# Shaping a minibinder against a DUF2513 protein

The target is a DUF2513 domain-containing protein from Tissierellia. Its binding site is a set of strands and adjoining loops, where aromatic and aliphatic side chains lie alongside several charged ones.

Target sequence: MKLNQDCIRDILLYLESNLKLDKYMMHKELINNLTDYSKEDIEYSLLKLDEADFVDMHIVSADNITFYSCVIYDITIQGHNFLDSIRPQSVWEKVKNKSSKLGVSSLNSIFQISTMLISEYIKNSI

Starting 76-residue minibinder: SKLEELIKALKRAPKKVIARFAKLFQKIDPSFDPVNDPNFDEEKARQELLEKGKKLKGRKQLFFMAITEQLIEEQQ

Here is the predicted structure of the unmutated complex.
Amino acid sequence: MKLNQDCIRDILLYLESNLKLDKYMMHKELINNLTDYSKEDIEYSLLKLDEADFVDMHIVSADNITFYSCVIYDITIQGHNFLDSIRPQSVWEKVKNKSSKLGVSSLNSIFQISTMLISEYIKNSI
Amino acid sequence: SKLEELIKALKRAPKKVIARFAKLFQKIDPSFDPVNDPNFDEEKARQELLEKGKKLKGRKQLFFMAITEQLIEEQQ
């Protein structure tokens, strides 16, 4: 299944705005509020965010359903660094374009690209 | 508080909900062992879950609250 890059960014932005210290969020809230994305896109994005250690969560498997439930606790330090590198829309558009041209789609590859581009963006904004 | 509200809901929850909670909770807290008892008793499990819910801290407390809320909602 292909990663929906916009879904990744929108999940992180939603969590930053809505997940409070010492609280939790159920993945169903993401499905219900990020209506531009399918259930499958959101679940796959959460799996990749967990594997990349960008979001601290507990995925619960039950009744032969791998993604029965997902309890989301926090954005990690790595997740915050990634989100900061893709926050400006102009940078994000360049990251998507460059990753597409290079044929790379992993979150860690995208983070390497965004790290370079955000540095240039900051220099031009000072 | 949200925790107190969920504990009240767990006190009144059907035995089916308690059995399901026990199976899910044991996956993250192995000291909770009602599943390995061949004479599994939902009411004993309920009391153990209520005691754990009052004492848990940090991530285990958040997980307890999340699973309780989901299972109660599934009864609707």
């Amino acid at each position: 299944m292909k990663l929906n890059q916009d879904c990744i960014r929108d999940i992180l932005l939603y969590l930053e705005s809505n997940l409070k210290l010492d609280k939790y969020m159920m993945h169903k809230e993401l499905i219900n509020n990020l209506t531009d994305y399918s259930k499958e896109d959101i679940e796959y994005s959460l799996l990749k965010l967990d594997e990349a250690d960008f979001v601290d969560m507990h995925i619960v498997s039950a009744d032969n359903i791998t993604f029965y439930s997902c309890v989301i606790y926090d954005i990690t330090i790595q997740g915050h660094n990634f989100l900061d590198s893709i926050r400006p829309q102009s940078v994000w558009e360049k990251v998507k374009n460059k990753s597409s041209k290079l044929g790379v789609s992993s979150l860690n590859s995208i983070f390497q690209i965004s790290t370079m581009l955000i540095s240039e963006y900051i220099k031009n904004s000072i | 508080s949200k925790l107190e509200e969920l504990i009240k809901a767990l006190k009144r929850a059907p035995k089916k909900v308690i059995a399901r909670f026990a199976k899910l909770f044991q996956k993250i807290d192995p000291s909770f062992d009602p599943v390995n008892d061949p004479n599994f008793d939902e009411e004993k499990a309920r009391q153990e879950l209520l005691e754990k819910g009052k004492k848990l801290k940090g991530r285990k407390q958040l997980f307890f609250m999340a699973i309780t809320e989901q299972l109660i909602e599934e009864q609707q």

The binder meets this site through helices 2 and 4. Each candidate makes swaps in the template, meaning the best design so far. All structures and outcomes here are computed predictions, with no experimental confirmation.

## Candidate 1

Once Arg59→Pro/Glu74→Ile is introduced, the predicted interaction weakens sharply. In the template, these helix 4 residues form a salt bridge with target Asp56 and a hydrogen bond with target Tyr68, respectively. Neither replacement can make such bonds, and proline may distort the helix, but the candidate has no reliable bound model to check.

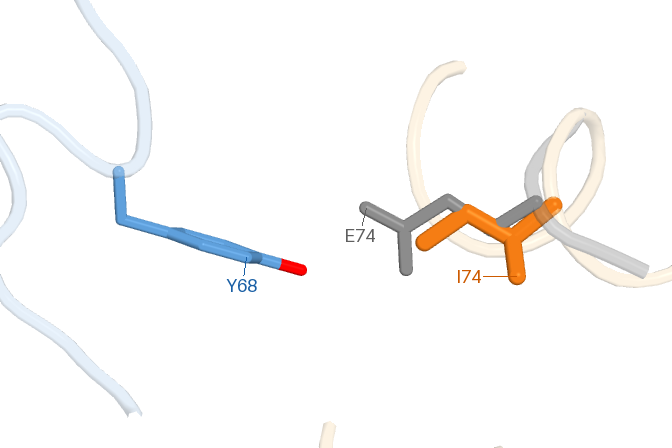
Glu74→Ile near target Tyr68, overlaid on the template's pose, with the old side chain gray, the new one orange and target residues blue. Only one of the repeated predictions is pictured each time, with dashes for its possible hydrogen bonds; the description keeps to bonds found in a majority of the models.

## Candidate 2

Ala66→Leu is predicted to be strongly unfavorable for binding. Binder Ala66, on helix 4, nestles against target Tyr24, Met26 and Val71. The leucine version cannot be placed with confidence, plausibly because the larger side chain has no room.

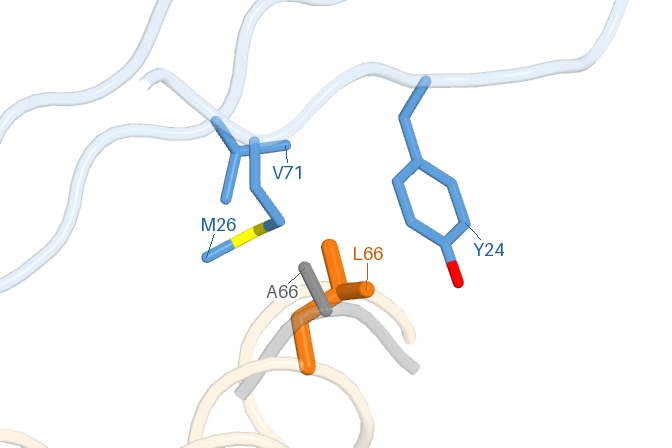
Ala66→Leu beside target Tyr24, Met26 and Val71.

## Candidate 3

After Arg20→Lys/Ala66→Pro, the binder is expected to hold on far more loosely than the template does. No dependable pose emerges. Lysine may not reproduce binder Arg20's bonds to target Asp63 and Tyr68, while proline probably disrupts helix 4. Either could be responsible.

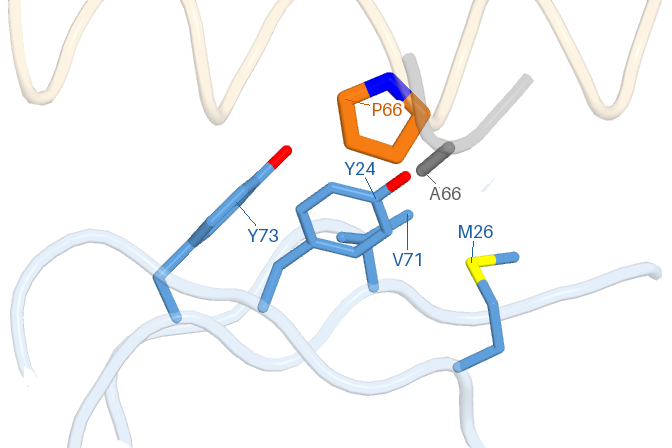
Ala66→Pro among target Tyr24, Met26, Val71 and Tyr73.

## Candidate 4

If Arg59→Lys/Ile67→Met is applied, predicted binding goes up. Lysine preserves the salt bridge to target Asp56 and the packing against Tyr73. Binder Ile67 only grazes target Val60, whereas the longer, flexible methionine rests against it. That may explain the gain, though neither swap is tested alone. Both enter the template.

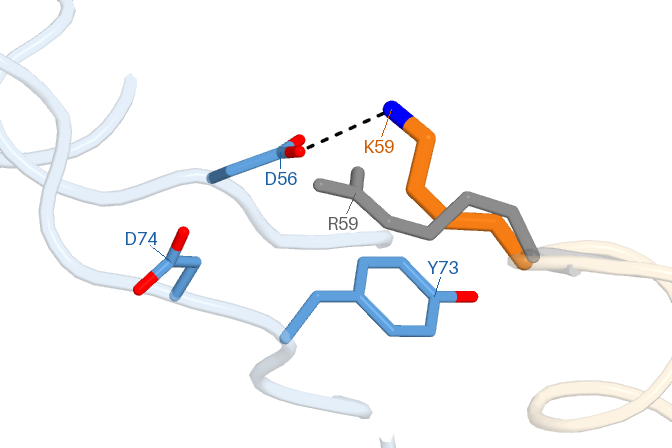
Arg59→Lys near target Asp56, Tyr73 and Asp74.

## Candidate 5

Once Leu24→Gln/Ala66→Ile is introduced, the modelled interaction becomes much weaker, leaving no trustworthy pose. Binder Leu24 lies at the fringe of target Val60, Ala62 and Tyr68, a greasy patch unlikely to suit glutamine. Isoleucine may also crowd position 66, as leucine seems to.

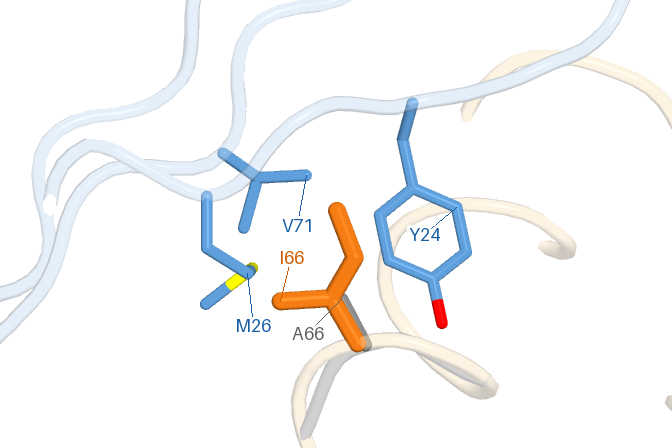
Ala66→Ile overlaid on the template's pose, with target Tyr24, Met26 and Val71.

## Candidate 6

Lys27→Ile/Phe63→Met is computed to be very unfavorable for binding. Isoleucine leans on target His58 but gives up lysine's hydrogen bond to the Ser61 backbone. Methionine keeps phenylalanine's contacts with target His58 and Val71 but misses Val60. Binder Gln70 also switches its hydrogen bond from target Ser69 to Lys28, so several changes may contribute.

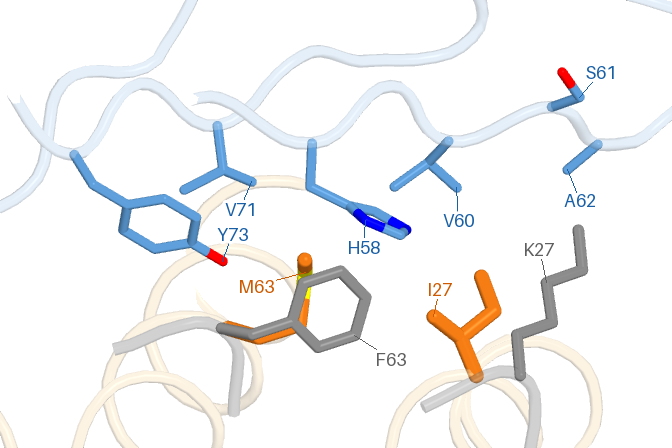
Lys27→Ile/Phe63→Met around target His58, Val60, Ser61 and Val71.

## Candidate 7

After Ala66→Gly, the binder is predicted to grip more tightly than the template does. Glycine only brushes target Tyr24 and Met26, but binder Lys2 gains a hydrogen bond to that tyrosine, and binder Met67 reaches target Ser69. Although glycine usually destabilizes helices, removing the methyl may let neighboring residues settle closer. The swap is kept.

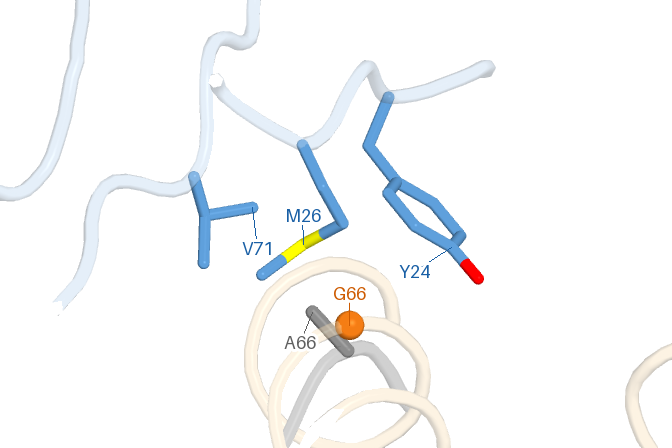
Ala66→Gly facing target Tyr24, Met26 and Val71.

## Candidate 8

If Lys59→Arg/Phe63→Leu is applied, predicted binding goes down. Arginine still pairs with target Asp56, but leucine lacks phenylalanine's contact with Val60, and binder Met67 leaves target Ser69. Lost packing looks the likelier cause, though the pair cannot prove it.

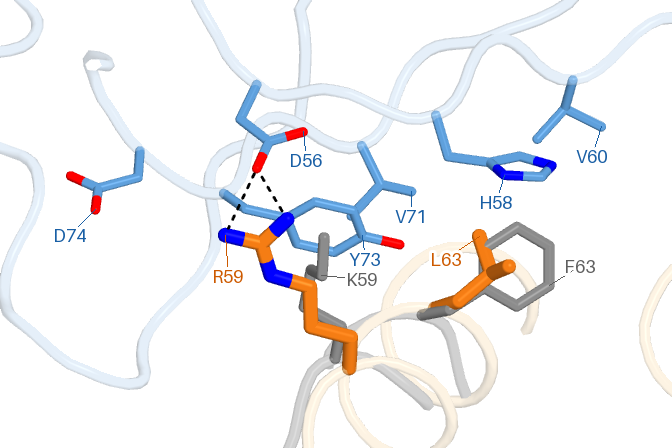
Lys59→Arg/Phe63→Leu near target Asp56, His58, Val60 and Val71.

## Candidate 9

Once Leu62→Arg/Phe63→Leu is introduced, the computed interaction weakens. Arginine maintains binder Leu62's contacts with target Asp22, Lys23, Tyr24 and Tyr73, adding a hydrogen bond to the Lys23 backbone. However, binder positions 63 and 67 again lose target Val60 and Ser69, respectively, and the extra bond apparently cannot compensate.

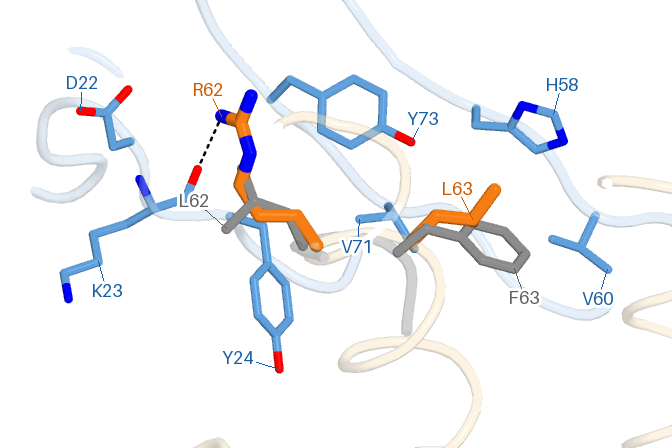
Leu62→Arg/Phe63→Leu with target Asp22, Lys23, Tyr24, His58 and Val60.

## Candidate 10

Phe21→Met/Leu24→Phe is predicted to be favorable for binding. On helix 2, the new ring covers target Val60, Ala62 and Tyr68, which leucine hardly reaches, while position 21 has no lasting target contact either way. Nearby contacts rearrange: binder Lys27 trades its bond to target Ser61 for packing against Val60, and binder Phe63 leaves target Val71. Filling the hydrophobic patch is the probable benefit, although Met21 could act indirectly. Both swaps join the template.

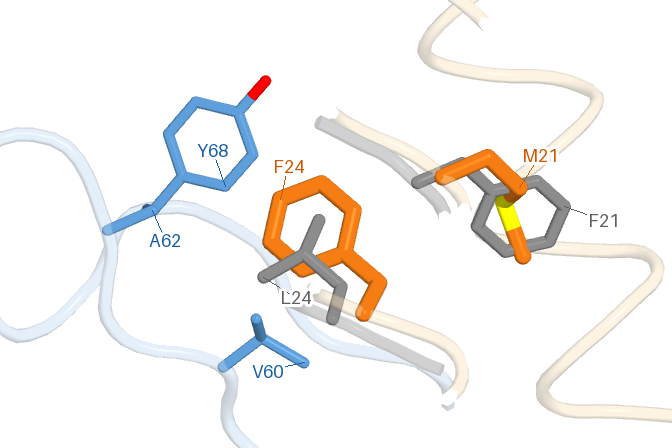
Phe21→Met/Leu24→Phe with target Val60, Ala62 and Tyr68.

## Candidate 11

After Lys2→Leu/Phe24→Gln, the binder's modelled hold is far looser than the template's. Leucine cannot make lysine's hydrogen bond to target Tyr24, and polar glutamine merely skims target Val60 and Ser61, vacating the patch the ring covers. Binder Arg20 also loses its salt bridge to target Asp63.

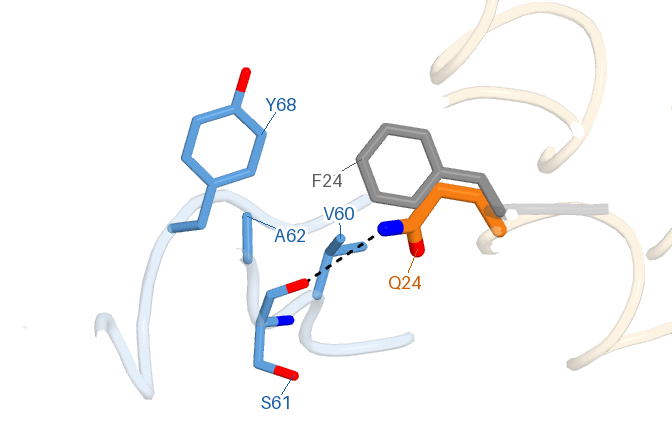
Phe24→Gln beside target Val60, Ser61, Ala62 and Tyr68.

## Candidate 12

If Leu62→Ala/Phe63→Met is applied, expected binding falls steeply. Of leucine's target partners, alanine retains only Lys23, while position 63 moves from target His58 and Val60 to Tyr73. The binder shifts, and its Arg20 loses the bonds to target Asp63 and Tyr68, suggesting that the original pair helps hold it in position.

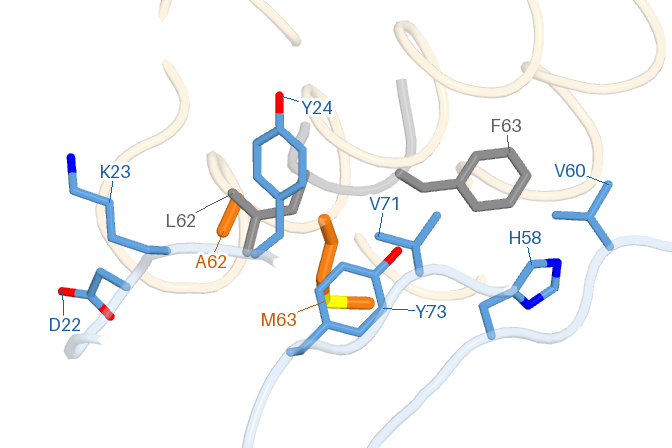
Leu62→Ala/Phe63→Met among target Lys23, His58, Val60 and Tyr73.

## Candidate 13

Once Arg20→Ala/Glu73→Asp is introduced, the predicted interaction weakens greatly. Aspartate conserves glutamate's salt bridge to target Lys28, but alanine reaches neither Asp63 nor Tyr68. Binder Lys2, Phe24 and Lys27 also shed contacts. Losing arginine's reach and charge is the more plausible cause, though it is not isolated.

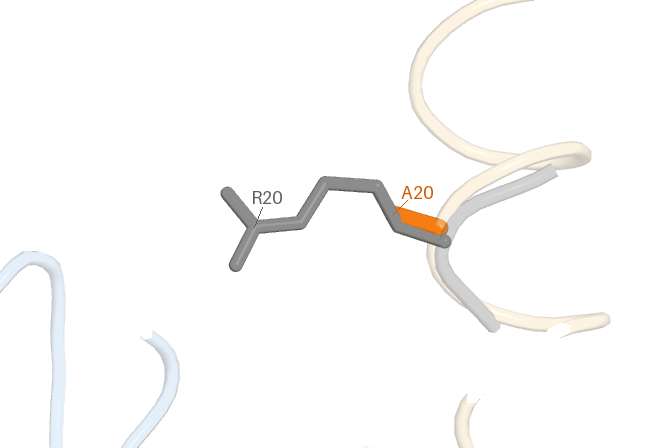
Arg20→Ala with the template overlaid on the new pose and no target residue close enough to draw.

## Candidate 14

Phe63→Leu is computed to be strongly unfavorable for binding. Leucine touches target His58 and Val71 in place of His58 and Val60, and binder Phe24, Lys27 and Met67 each lose some packing. This lone swap shows that position 63 matters in itself, probably because a broad ring spans the strand surface and supports its neighbors.

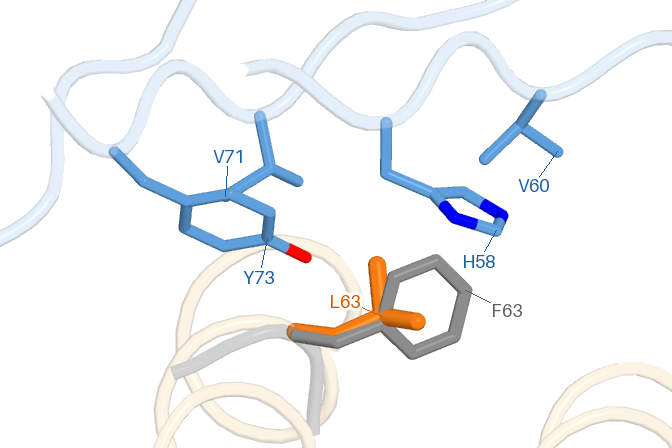
Phe63→Leu against target His58, Val60, Val71 and Tyr73.

## Candidate 15

After Leu62→Val, the binder is expected to hold on much more loosely than the template does. Valine still meets target Tyr24 and Tyr73 but loses the loop residues Asp22 and Lys23. Since arginine keeps those contacts and alanine loses most of the set, length seems important here.

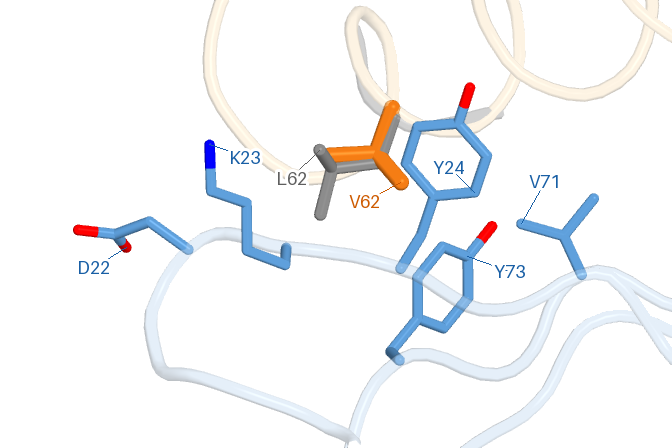
Leu62→Val beside target Asp22, Lys23, Tyr24 and Tyr73.

## Candidate 16

If Phe63→Leu/Gln70→Glu is applied, predicted binding drops sharply. Leucine again misses target Val60. Glutamate gains a salt bridge to target Lys28 but forfeits glutamine's packing against Met26 and hydrogen bonds to Tyr68 and Ser69. Because Phe63→Leu is already very costly alone, glutamate's own effect is unclear.

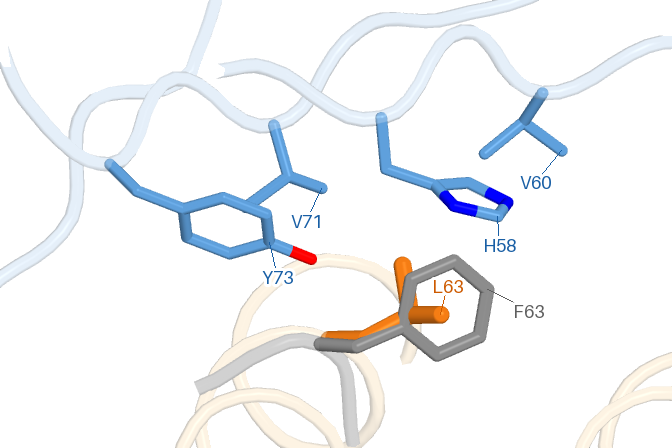
Phe63→Leu near target His58, Val60, Val71 and Tyr73.

## What this target wants from a binder

The best design is candidate 10, carrying Phe21→Met/Leu24→Phe/Arg59→Lys/Ala66→Gly/Ile67→Met. It is predicted to bind far better than the starting design, with a confidently modelled interface.

Final sequence: SKLEELIKALKRAPKKVIARMAKFFQKIDPSFDPVNDPNFDEEKARQELLEKGKKLKGKKQLFFMGMTEQLIEEQQ

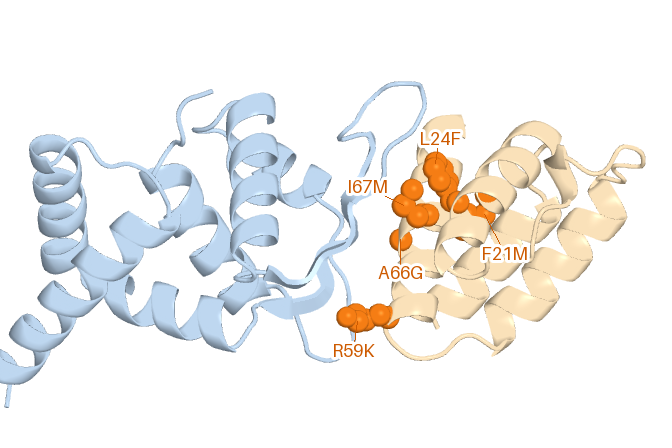
The final complex, with the target pale blue, the binder pale orange and side chains that differ from the start as orange spheres.

The predictions favor a hydrophobic center around target Val60, built from phenylalanines at binder positions 24 and 63 and methionine at 67. They also favor leucine at 62, long enough to reach the target's Asp22 to Tyr24 loop, and minimal bulk at 66, where glycine outperforms alanine.

Around that center, the favored model pairs binder Arg20, Lys59 and Glu73 with target Asp63, Asp56 and Lys28, respectively. Binder Lys2 and Glu69 hydrogen-bond to target Tyr24, and binder Arg20, Gln70 and Glu74 to target Tyr68, though none of these polar positions is tested alone.

The predictions argue most clearly against leucine at 66 or 63 and valine at 62. Paired swaps also caution against proline in helix 4, methionine at 63, glutamine at 24 and removing Arg20.